A protein surface that mixes aromatic and aliphatic side chains with charged ones poses a chemical problem for any binder. Covering the nonpolar groups releases water favorably, but polar groups covered along with them need new partners, and both demands have to be met by one shape. The site examined here, on a NusG-like N-terminal domain-containing protein from Bacteroidota, presented such a mixture across helices, strands and loops. The binder was a nanobody (VHH) of 121 residues. All structures and outcomes were computed rather than measured, and real binding may differ.

Target sequence: MSKSDSRYWTAFYTKPRNEKKVAERLSEQGFDIYCPTRTVIKQWSDRKKKVKEPVFNSYIFANVDELERQEILRDQGVASSVFWLKKPVVIRSYEIEAIREFLEDYPEAKAENINLKYGQELEISDGPLRGERGELIKRKGNRVILNILSLNYSLQAEISVLKVQEI

Starting nanobody: EVQLVESGGGVVQPGRSLRLSCAASGFAFSSKDMHWVRQAPGKGLEWIGNIEPDGTTNYNPSLKSLVTISRDDSTNTLYLQMNSLRAEDTAIYYCARILMIPPLGLYLSYWGKGTLVTVSS

Predicted starting complex, target first:
Amino acid sequence: MSKSDSRYWTAFYTKPRNEKKVAERLSEQGFDIYCPTRTVIKQWSDRKKKVKEPVFNSYIFANVDELERQEILRDQGVASSVFWLKKPVVIRSYEIEAIREFLEDYPEAKAENINLKYGQELEISDGPLRGERGELIKRKGNRVILNILSLNYSLQAEISVLKVQEI
Amino acid sequence: EVQLVESGGGVVQPGRSLRLSCAASGFAFSSKDMHWVRQAPGKGLEWIGNIEPDGTTNYNPSLKSLVTISRDDSTNTLYLQMNSLRAEDTAIYYCARILMIPPLGLYLSYWGKGTLVTVSS
Repeated sequence: MSKSDSRYWTAFYTKPRNEKKVAERLSEQGFDIYCPTRTVIKQWSDRKKKVKEPVFNSYIFANVDELERQEILRDQGVASSVFWLKKPVVIRSYEIEAIREFLEDYPEAKAENINLKYGQELEISDGPLRGERGELIKRKGNRVILNILSLNYSLQAEISVLKVQEI
Repeated sequence: EVQLVESGGGVVQPGRSLRLSCAASGFAFSSKDMHWVRQAPGKGLEWIGNIEPDGTTNYNPSLKSLVTISRDDSTNTLYLQMNSLRAEDTAIYYCARILMIPPLGLYLSYWGKGTLVTVSS
């Protein structure tokens, strides 16, 4: 299997307020790291100043293979990988690029805890996620995208409409 | 510079209807999902719904029968039609750009300043 076939974007939790330090340190070691930042105007003493702060508290993103992922976990500021279905989460490259584009357009954007679970709740009737519940987010022809509610991570799954049922 | 400017708020009697507008500028409005959210006094944020570039709408199930979202890409304007208004619909209404990062359950957002709707007899 080629080297490019084994690489993927994933996420790590960091210690609080260590996101930028970890990202800088790991980038200097040659890792492909992305710590998204936002611009915030802060009051310093007698003036205002623009600063860049992490937009997602306690997260960094990295494009890695498995060996690199394990080496990153050795960093003192990295707490753990972010997991989905007991495996490191896979973030699509276009999702990373969407974050970059969003922050270029809206440098002052912030992460929000908005409840966007807005579809019908469905149960998965077949496959590896059988018995899990998800909230319908979008329908794409004969497939649905669900936000899976029972896992430690809020993750979407794209599943055939024939493999879900109303609860 | 990106701007989202809501308008159309005000005092309205229960049972009446109201249409809110959001004027967008500084980004490719016609290619983006657009959202409405609201915040009642002393409450957290509540998502109302969205509209995709192709006109597909998705609504908060608790509000689905009461609201309609539409867009006019020729004027870069987002609309929220609200019907049968109740006192609990009193809130600041915001239009927003929201980017979901589905595998992580994380959201980025950019909001307008909002328009106040007060439902009062």

Residues were numbered sequentially along each chain, without an antibody numbering scheme. Each round mutated the incumbent, the best nanobody so far, and compared the variant with it.

## Round 1: I101Q/S109R

Both mutations lay in CDR3, the nanobody's third binding loop, where I101 rested against target F56 and I99, and S109 shared a backbone hydrogen bond with target K110. In the I101Q/S109R variant, predicted recognition of the target was poorer. No reliable pose emerged. A polar amide may have suited the nonpolar patch less well than isoleucine, but its effect could not be separated from that of the arginine.

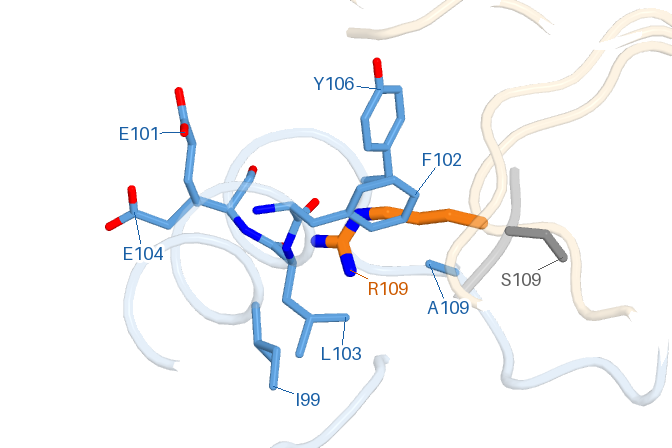
S109R is overlaid on the earlier design's pose, with the old side chain in gray, the new in orange, and target residues including E101, F102 and Y106 in blue. Dashes in these pictures mark polar contacts in a single prediction; the text follows the consensus of the predictions, so the two can differ.

## Round 2: L108W

L108W enlarged a CDR3 leucine that lay among target V55, F56, F102 and L103. The mutation was predicted to weaken binding. The tryptophan could not be placed with confidence, although a plausible inference was that its rigid indole was too bulky for this hydrophobic site.

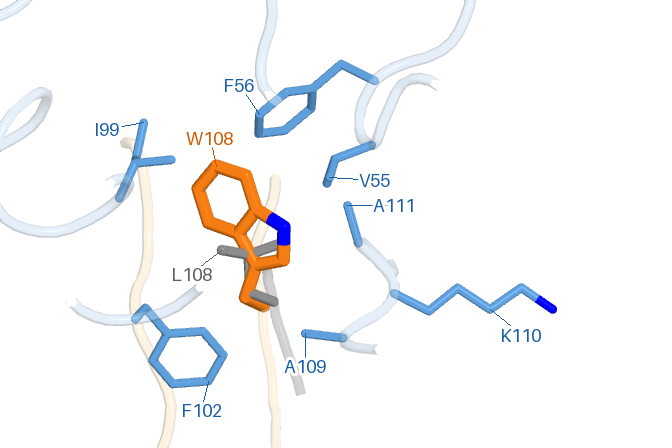
L108W is shown with target V55, F56, I99 and F102.

## Round 3: I98E/L106Q

In CDR3, I98 only grazed target F102 and I114, whereas L106 leaned on target F56 and Y59. Assessed against the target, I98E/L106Q showed a computed loss in affinity. Its binding geometry was uncertain. Both mutations put polar groups in place of hydrocarbon, and either could have been costly to remove from water.

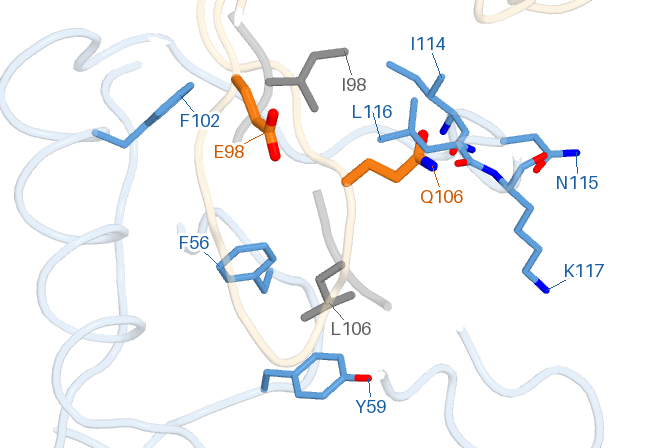
I98E and L106Q are overlaid on the earlier design's pose, with target F56, Y59, F102 and I114.

## Round 4: L99Y/L108Q

This pair replaced CDR3 L99, which touched A98, I99 and F102 on a target helix, and L108, which met the hydrophobic cluster around target F56 and F102. The prediction classed L99Y/L108Q as affinity-reducing. New contacts could not be assigned, so crowding by tyrosine and loss of nonpolar packing by glutamine both remained possible causes.

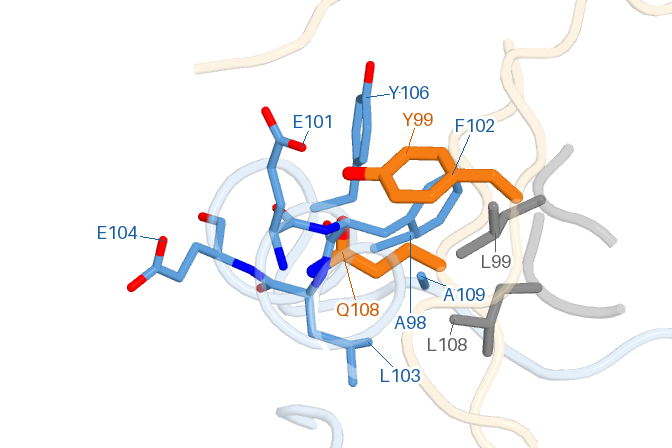
L99Y and L108Q are superimposed on the earlier design's pose, with target A98, F102 and L103.

## Round 5: M100W/L108M

CDR3 M100, which made only glancing contact with target L116, I137 and Q156, was mutated together with L108, the neighbor of target F56 and F102. On balance, M100W/L108M left predicted binding about the same, and the starting design remained the incumbent. No dependable pose was obtained. Flexible, nonpolar methionine may have stood in for leucine, although opposing effects of the two mutations could also have cancelled.

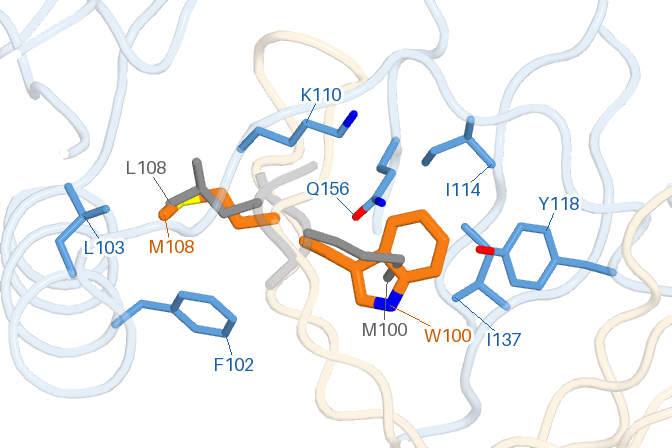
M100W and L108M are shown with target F102, L103, I137 and Q156.

## Round 6: P103S

P103S replaced a CDR3 proline that lay against target E95. In this variant, modelled recognition of the target was better, and it became the incumbent.

The serine formed hydrogen bonds with target E95 and the backbone of target V90, and touched target I91. As the pose shifted, binder M100, L106 and L108 gained contact with target I114, N113 and I99, respectively, while framework W111 left target I114. The benefit probably came from a residue able to donate hydrogen bonds, which proline cannot do, perhaps helped by a less constrained loop.

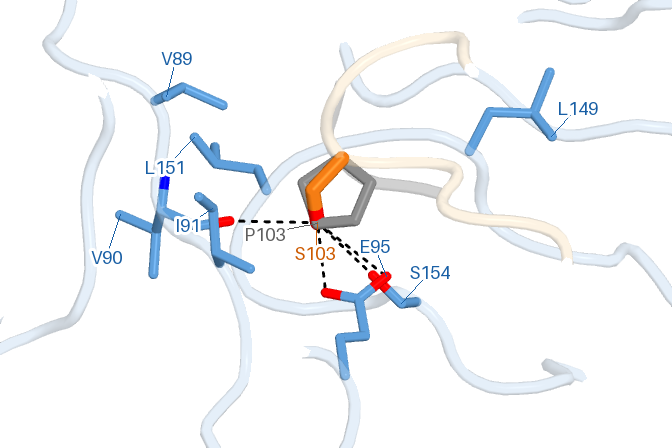
P103S is shown with target V89, V90, I91 and E95.

## Round 7: L108K

In the new incumbent, binder L108 was surrounded by target F56, I99, F102, L103 and A111. L108K was predicted to weaken binding greatly. The complex could not be modelled confidently, but the likely penalty was that of placing a charged amine among side chains offering it no compensation for lost water.

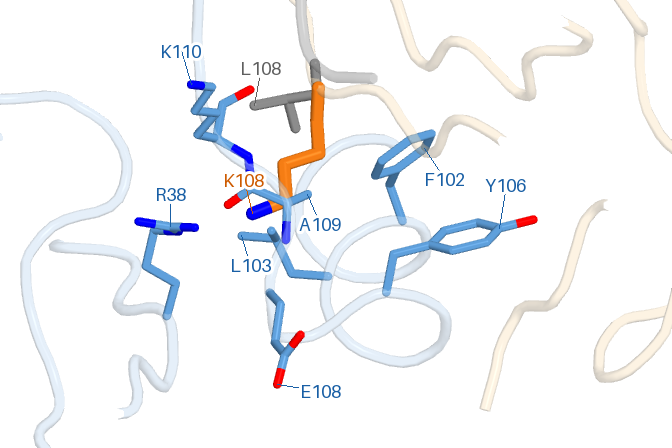
L108K is overlaid on the earlier design's pose, with target F102, L103 and Y106.

## Round 8: L104W/Y110R

Within CDR3, L104 contacted target F61 and I91, and Y110 lay against target Y106. Variant L104W/Y110R showed a loss in predicted affinity. Its pose was unresolved, and neither mutation could be singled out. Tryptophan may have overfilled the space beside the target strand, or arginine may have been a poorer partner for the target tyrosine.

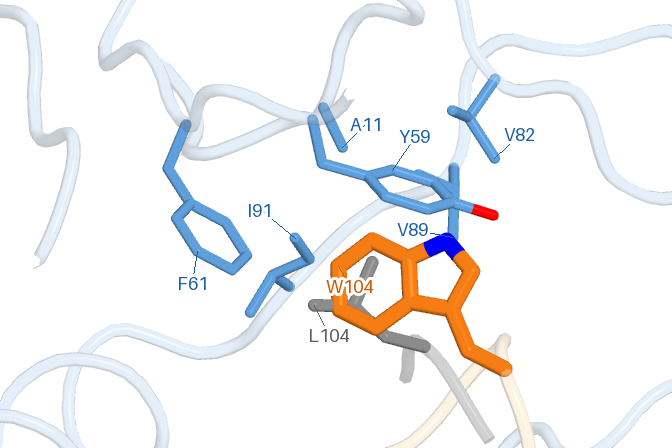
L104W is shown with target Y59, F61, V89 and I91.

## Round 9: L106F/Y110I

Binder L106 touched target F56, Y59 and N113, while binder Y110 still met target Y106. L106F/Y110I was classed as strongly affinity-enhancing in the prediction, and both mutations were carried forward alongside P103S.

Binder F106 kept the leucine's partners and added target A111 and E112, and binder I110 reached target F102 as well as Y106. In the adjusted pose, binder R97 exchanged its hydrogen bond to target Y106 for a salt bridge with target D105. Framework V2 and W47 lost contact with target Y106 and L116, respectively. Fuller nonpolar packing and the new ion pair plausibly outweighed these losses, though each mutation's share was unknown.

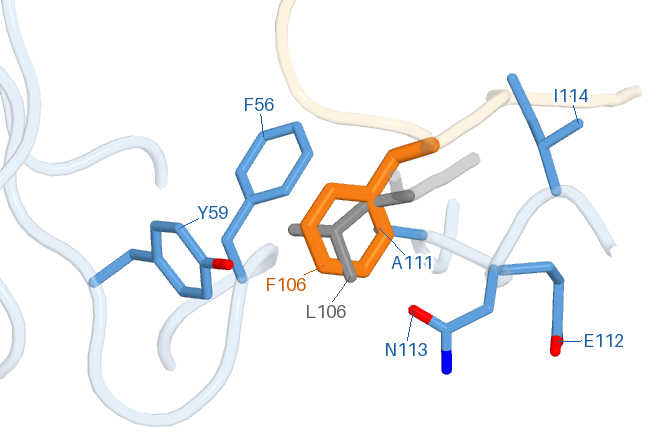
L106F is shown with target F56, Y59, A111, E112 and N113.

## Round 10: L99M/G105E

CDR3 L99 sat on target A98, I99 and F102, and G105 in the same loop made a main-chain hydrogen bond with target I114. The net result of L99M/G105E was much poorer predicted binding.

Methionine kept the same partners, and glutamate retained the hydrogen bond while adding a salt bridge to target R139, so the contacts did not explain the loss. The pose moved, and the loop may have needed a backbone conformation accessible mainly to glycine, but a cost from methionine could not be excluded.

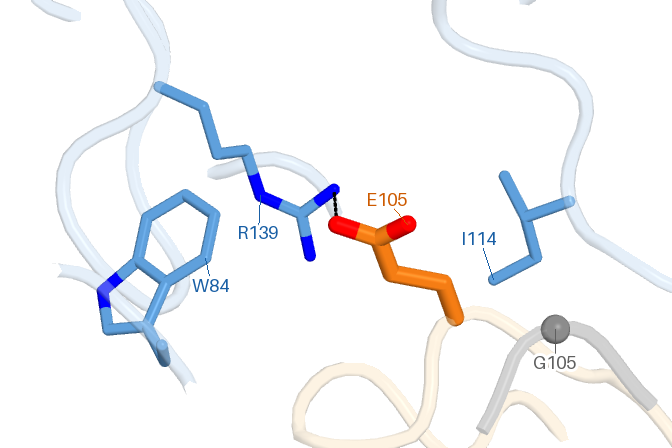
G105E is shown with target W84, I114 and R139.

## Round 11: R97E/Y107V

At the base of CDR3, R97 touched target F102 and paired with target D105. Binder Y107 lay along target E112, N113 and I114, with a backbone hydrogen bond to E112. In the R97E/Y107V variant, computed recognition of the target was far poorer.

Binder E97 still touched target F102 but lost the salt bridge, and V107 kept its hydrogen bond but packed only against target I114. The shifted pose returned binder V2 to target Y106. Charge reversal near an aspartate and removal of a broad aromatic surface were both credible causes.

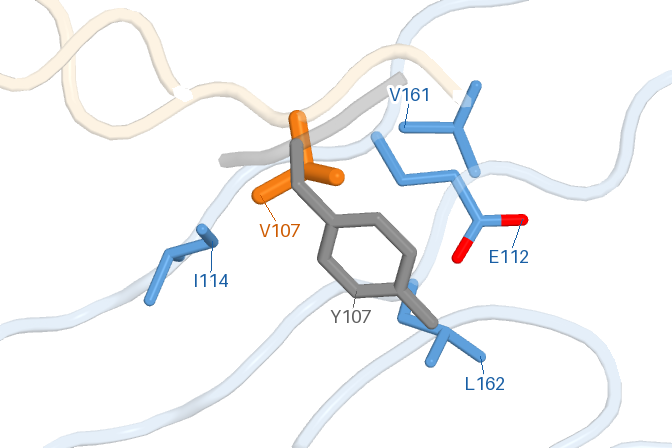
Y107V is shown with target E112 and I114, with the old binder superimposed on the new pose.

## Round 12: F106Q/I110Y

Binder F106 spanned target F56, Y59 and A111 through N113, and binder I110, here returned to tyrosine, touched target F102 and Y106. F106Q/I110Y was expected to weaken binding.

The glutamine retained only target E112, and the tyrosine only target Y106. As the complex rearranged, binder L104 took up target F56 and Y59, and framework W47 regained target L116. This apparently did not make up for the packing lost at the mutated positions.

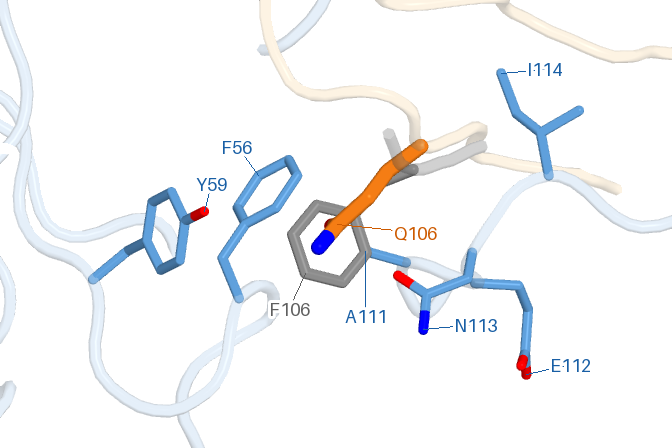
F106Q is shown with target F56, Y59, E112 and N113.

## Round 13: Y59F/I101L

The nanobody's own Y59, in CDR2, had no persistent contact with the target, while CDR3 I101 met target F56 and I99. Evaluated against the target, Y59F/I101L gave a predicted gain in affinity and became the incumbent.

Binder F59 likewise made no steady contact, but L101 reached target E95 in a shifted pose while keeping both earlier partners. Leucine branches farther from the backbone than isoleucine and may have fitted better, although an indirect contribution from Y59F remained possible.

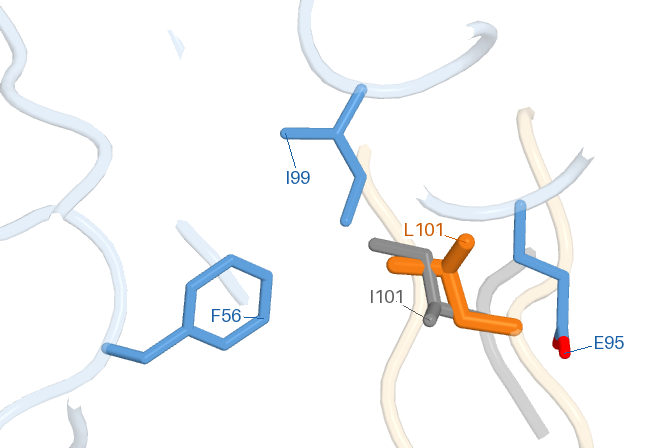
I101L is shown with target F56, E95 and I99.

## Round 14: S109I

By this stage, CDR3 S109 only brushed target F102, Y106 and K110. The prediction classed S109I as strongly affinity-reducing.

The isoleucine made a backbone hydrogen bond with target K110, and binder L108 gained contact with target F56, but the altered pose lacked the salt bridge between CDR1 K32 and target E101. A larger, branched side chain may have repositioned the nanobody at the expense of that ion pair.

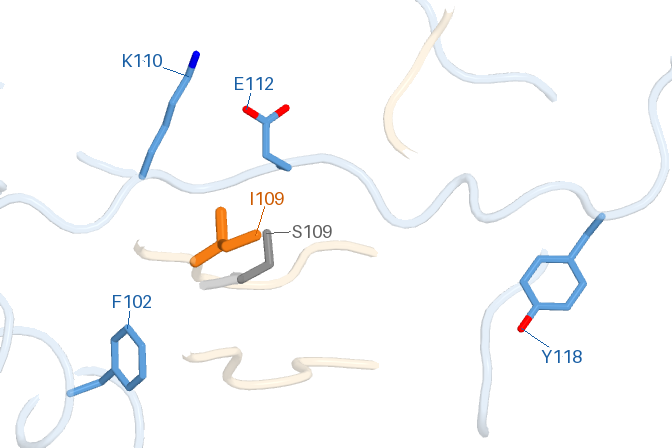
S109I is shown with target F102, K110, E112 and Y118.

## Round 15: I98A

I98A shortened a CDR3 residue that had no stable target contact in the incumbent. The upshot was much poorer modelled binding. Alanine scarcely reached target F102, and binder I110 lost its contact with that ring as the pose changed. The isoleucine may therefore have supported the shape of the loop, acting on the interface indirectly.

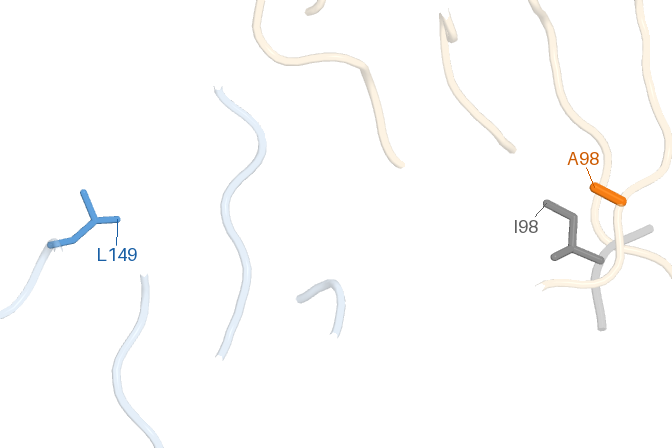
I98A is shown with target L149.

## Round 16: L101I/S109G

Binder L101, which contacted target F56, E95 and I99, was returned to isoleucine, and binder S109, lightly touching target F102, Y106 and K110, became glycine. In the L101I/S109G variant, predicted recognition was poorer, and the incumbent was retained.

The isoleucine no longer reached target E95, the glycine only skimmed target F102 and Y106, and framework V2 moved off target D105. The result was consistent with a preference for leucine at position 101, but added flexibility from glycine could equally have been responsible.

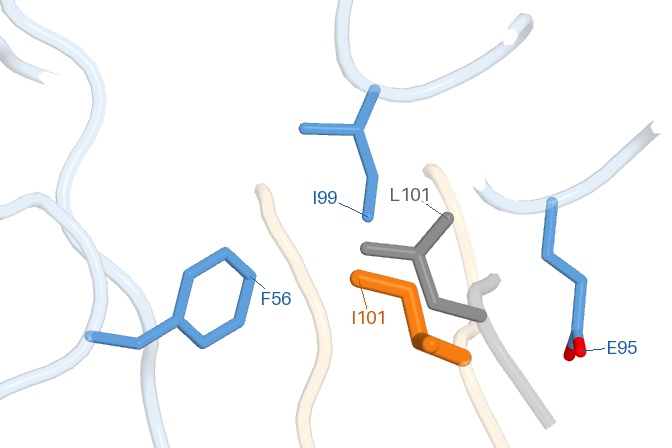
L101I is shown with target F56, E95 and I99, with the old binder overlaid on the new pose.

## The resulting design and its interface

The best design overall was that of round 13, carrying Y59F/I101L/P103S/L106F/Y110I. It ranked far above the starting nanobody in predicted binding, and its interface was modelled with confidence.

Final nanobody: EVQLVESGGGVVQPGRSLRLSCAASGFAFSSKDMHWVRQAPGKGLEWIGNIEPDGTTNFNPSLKSLVTISRDDSTNTLYLQMNSLRAEDTAIYYCARILMLPSLGFYLSIWGKGTLVTVSS

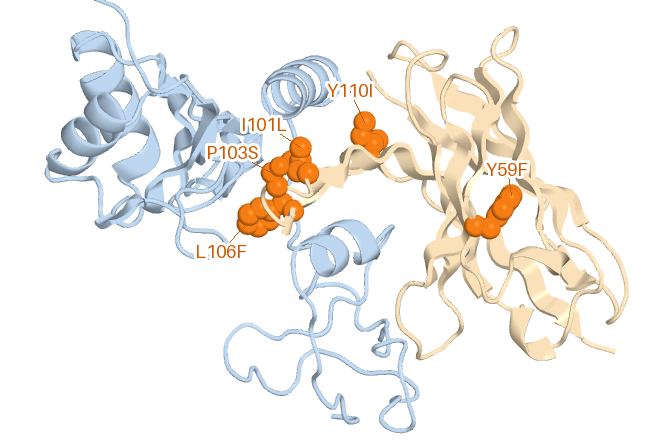
The whole final complex is shown with the target in pale blue, the binder in pale orange, and side chains that differ from the start as orange spheres.

The predictions favored an interface carried by CDR3, with nonpolar side chains fitted to the surface around target F56, Y59, F61, I99 and F102. The preferred binder had leucines at 99, 101, 104 and 108, phenylalanine at 106 and isoleucine at 110, although most of these were tested only in pairs. Position 108 called for a nonpolar residue of moderate size, since tryptophan and especially lysine fared worse on their own.

Around this core, the favored design placed serine at binder 103 to hydrogen-bond with target V90 and E95, and set binder K32 and R97 opposite target E101 and D105. Binder G105 and Y107 paired their backbones with target I114 and E112. Isoleucine at binder 98 and serine at 109 were also worth keeping despite little direct contact.

The predictions argued against polar or oversized replacements in the hydrophobic core and, less certainly, against acidic residues at binder 97 or 105. They also cautioned against judging a mutation by a new hydrogen bond or salt bridge alone, because either could accompany a large loss in predicted affinity.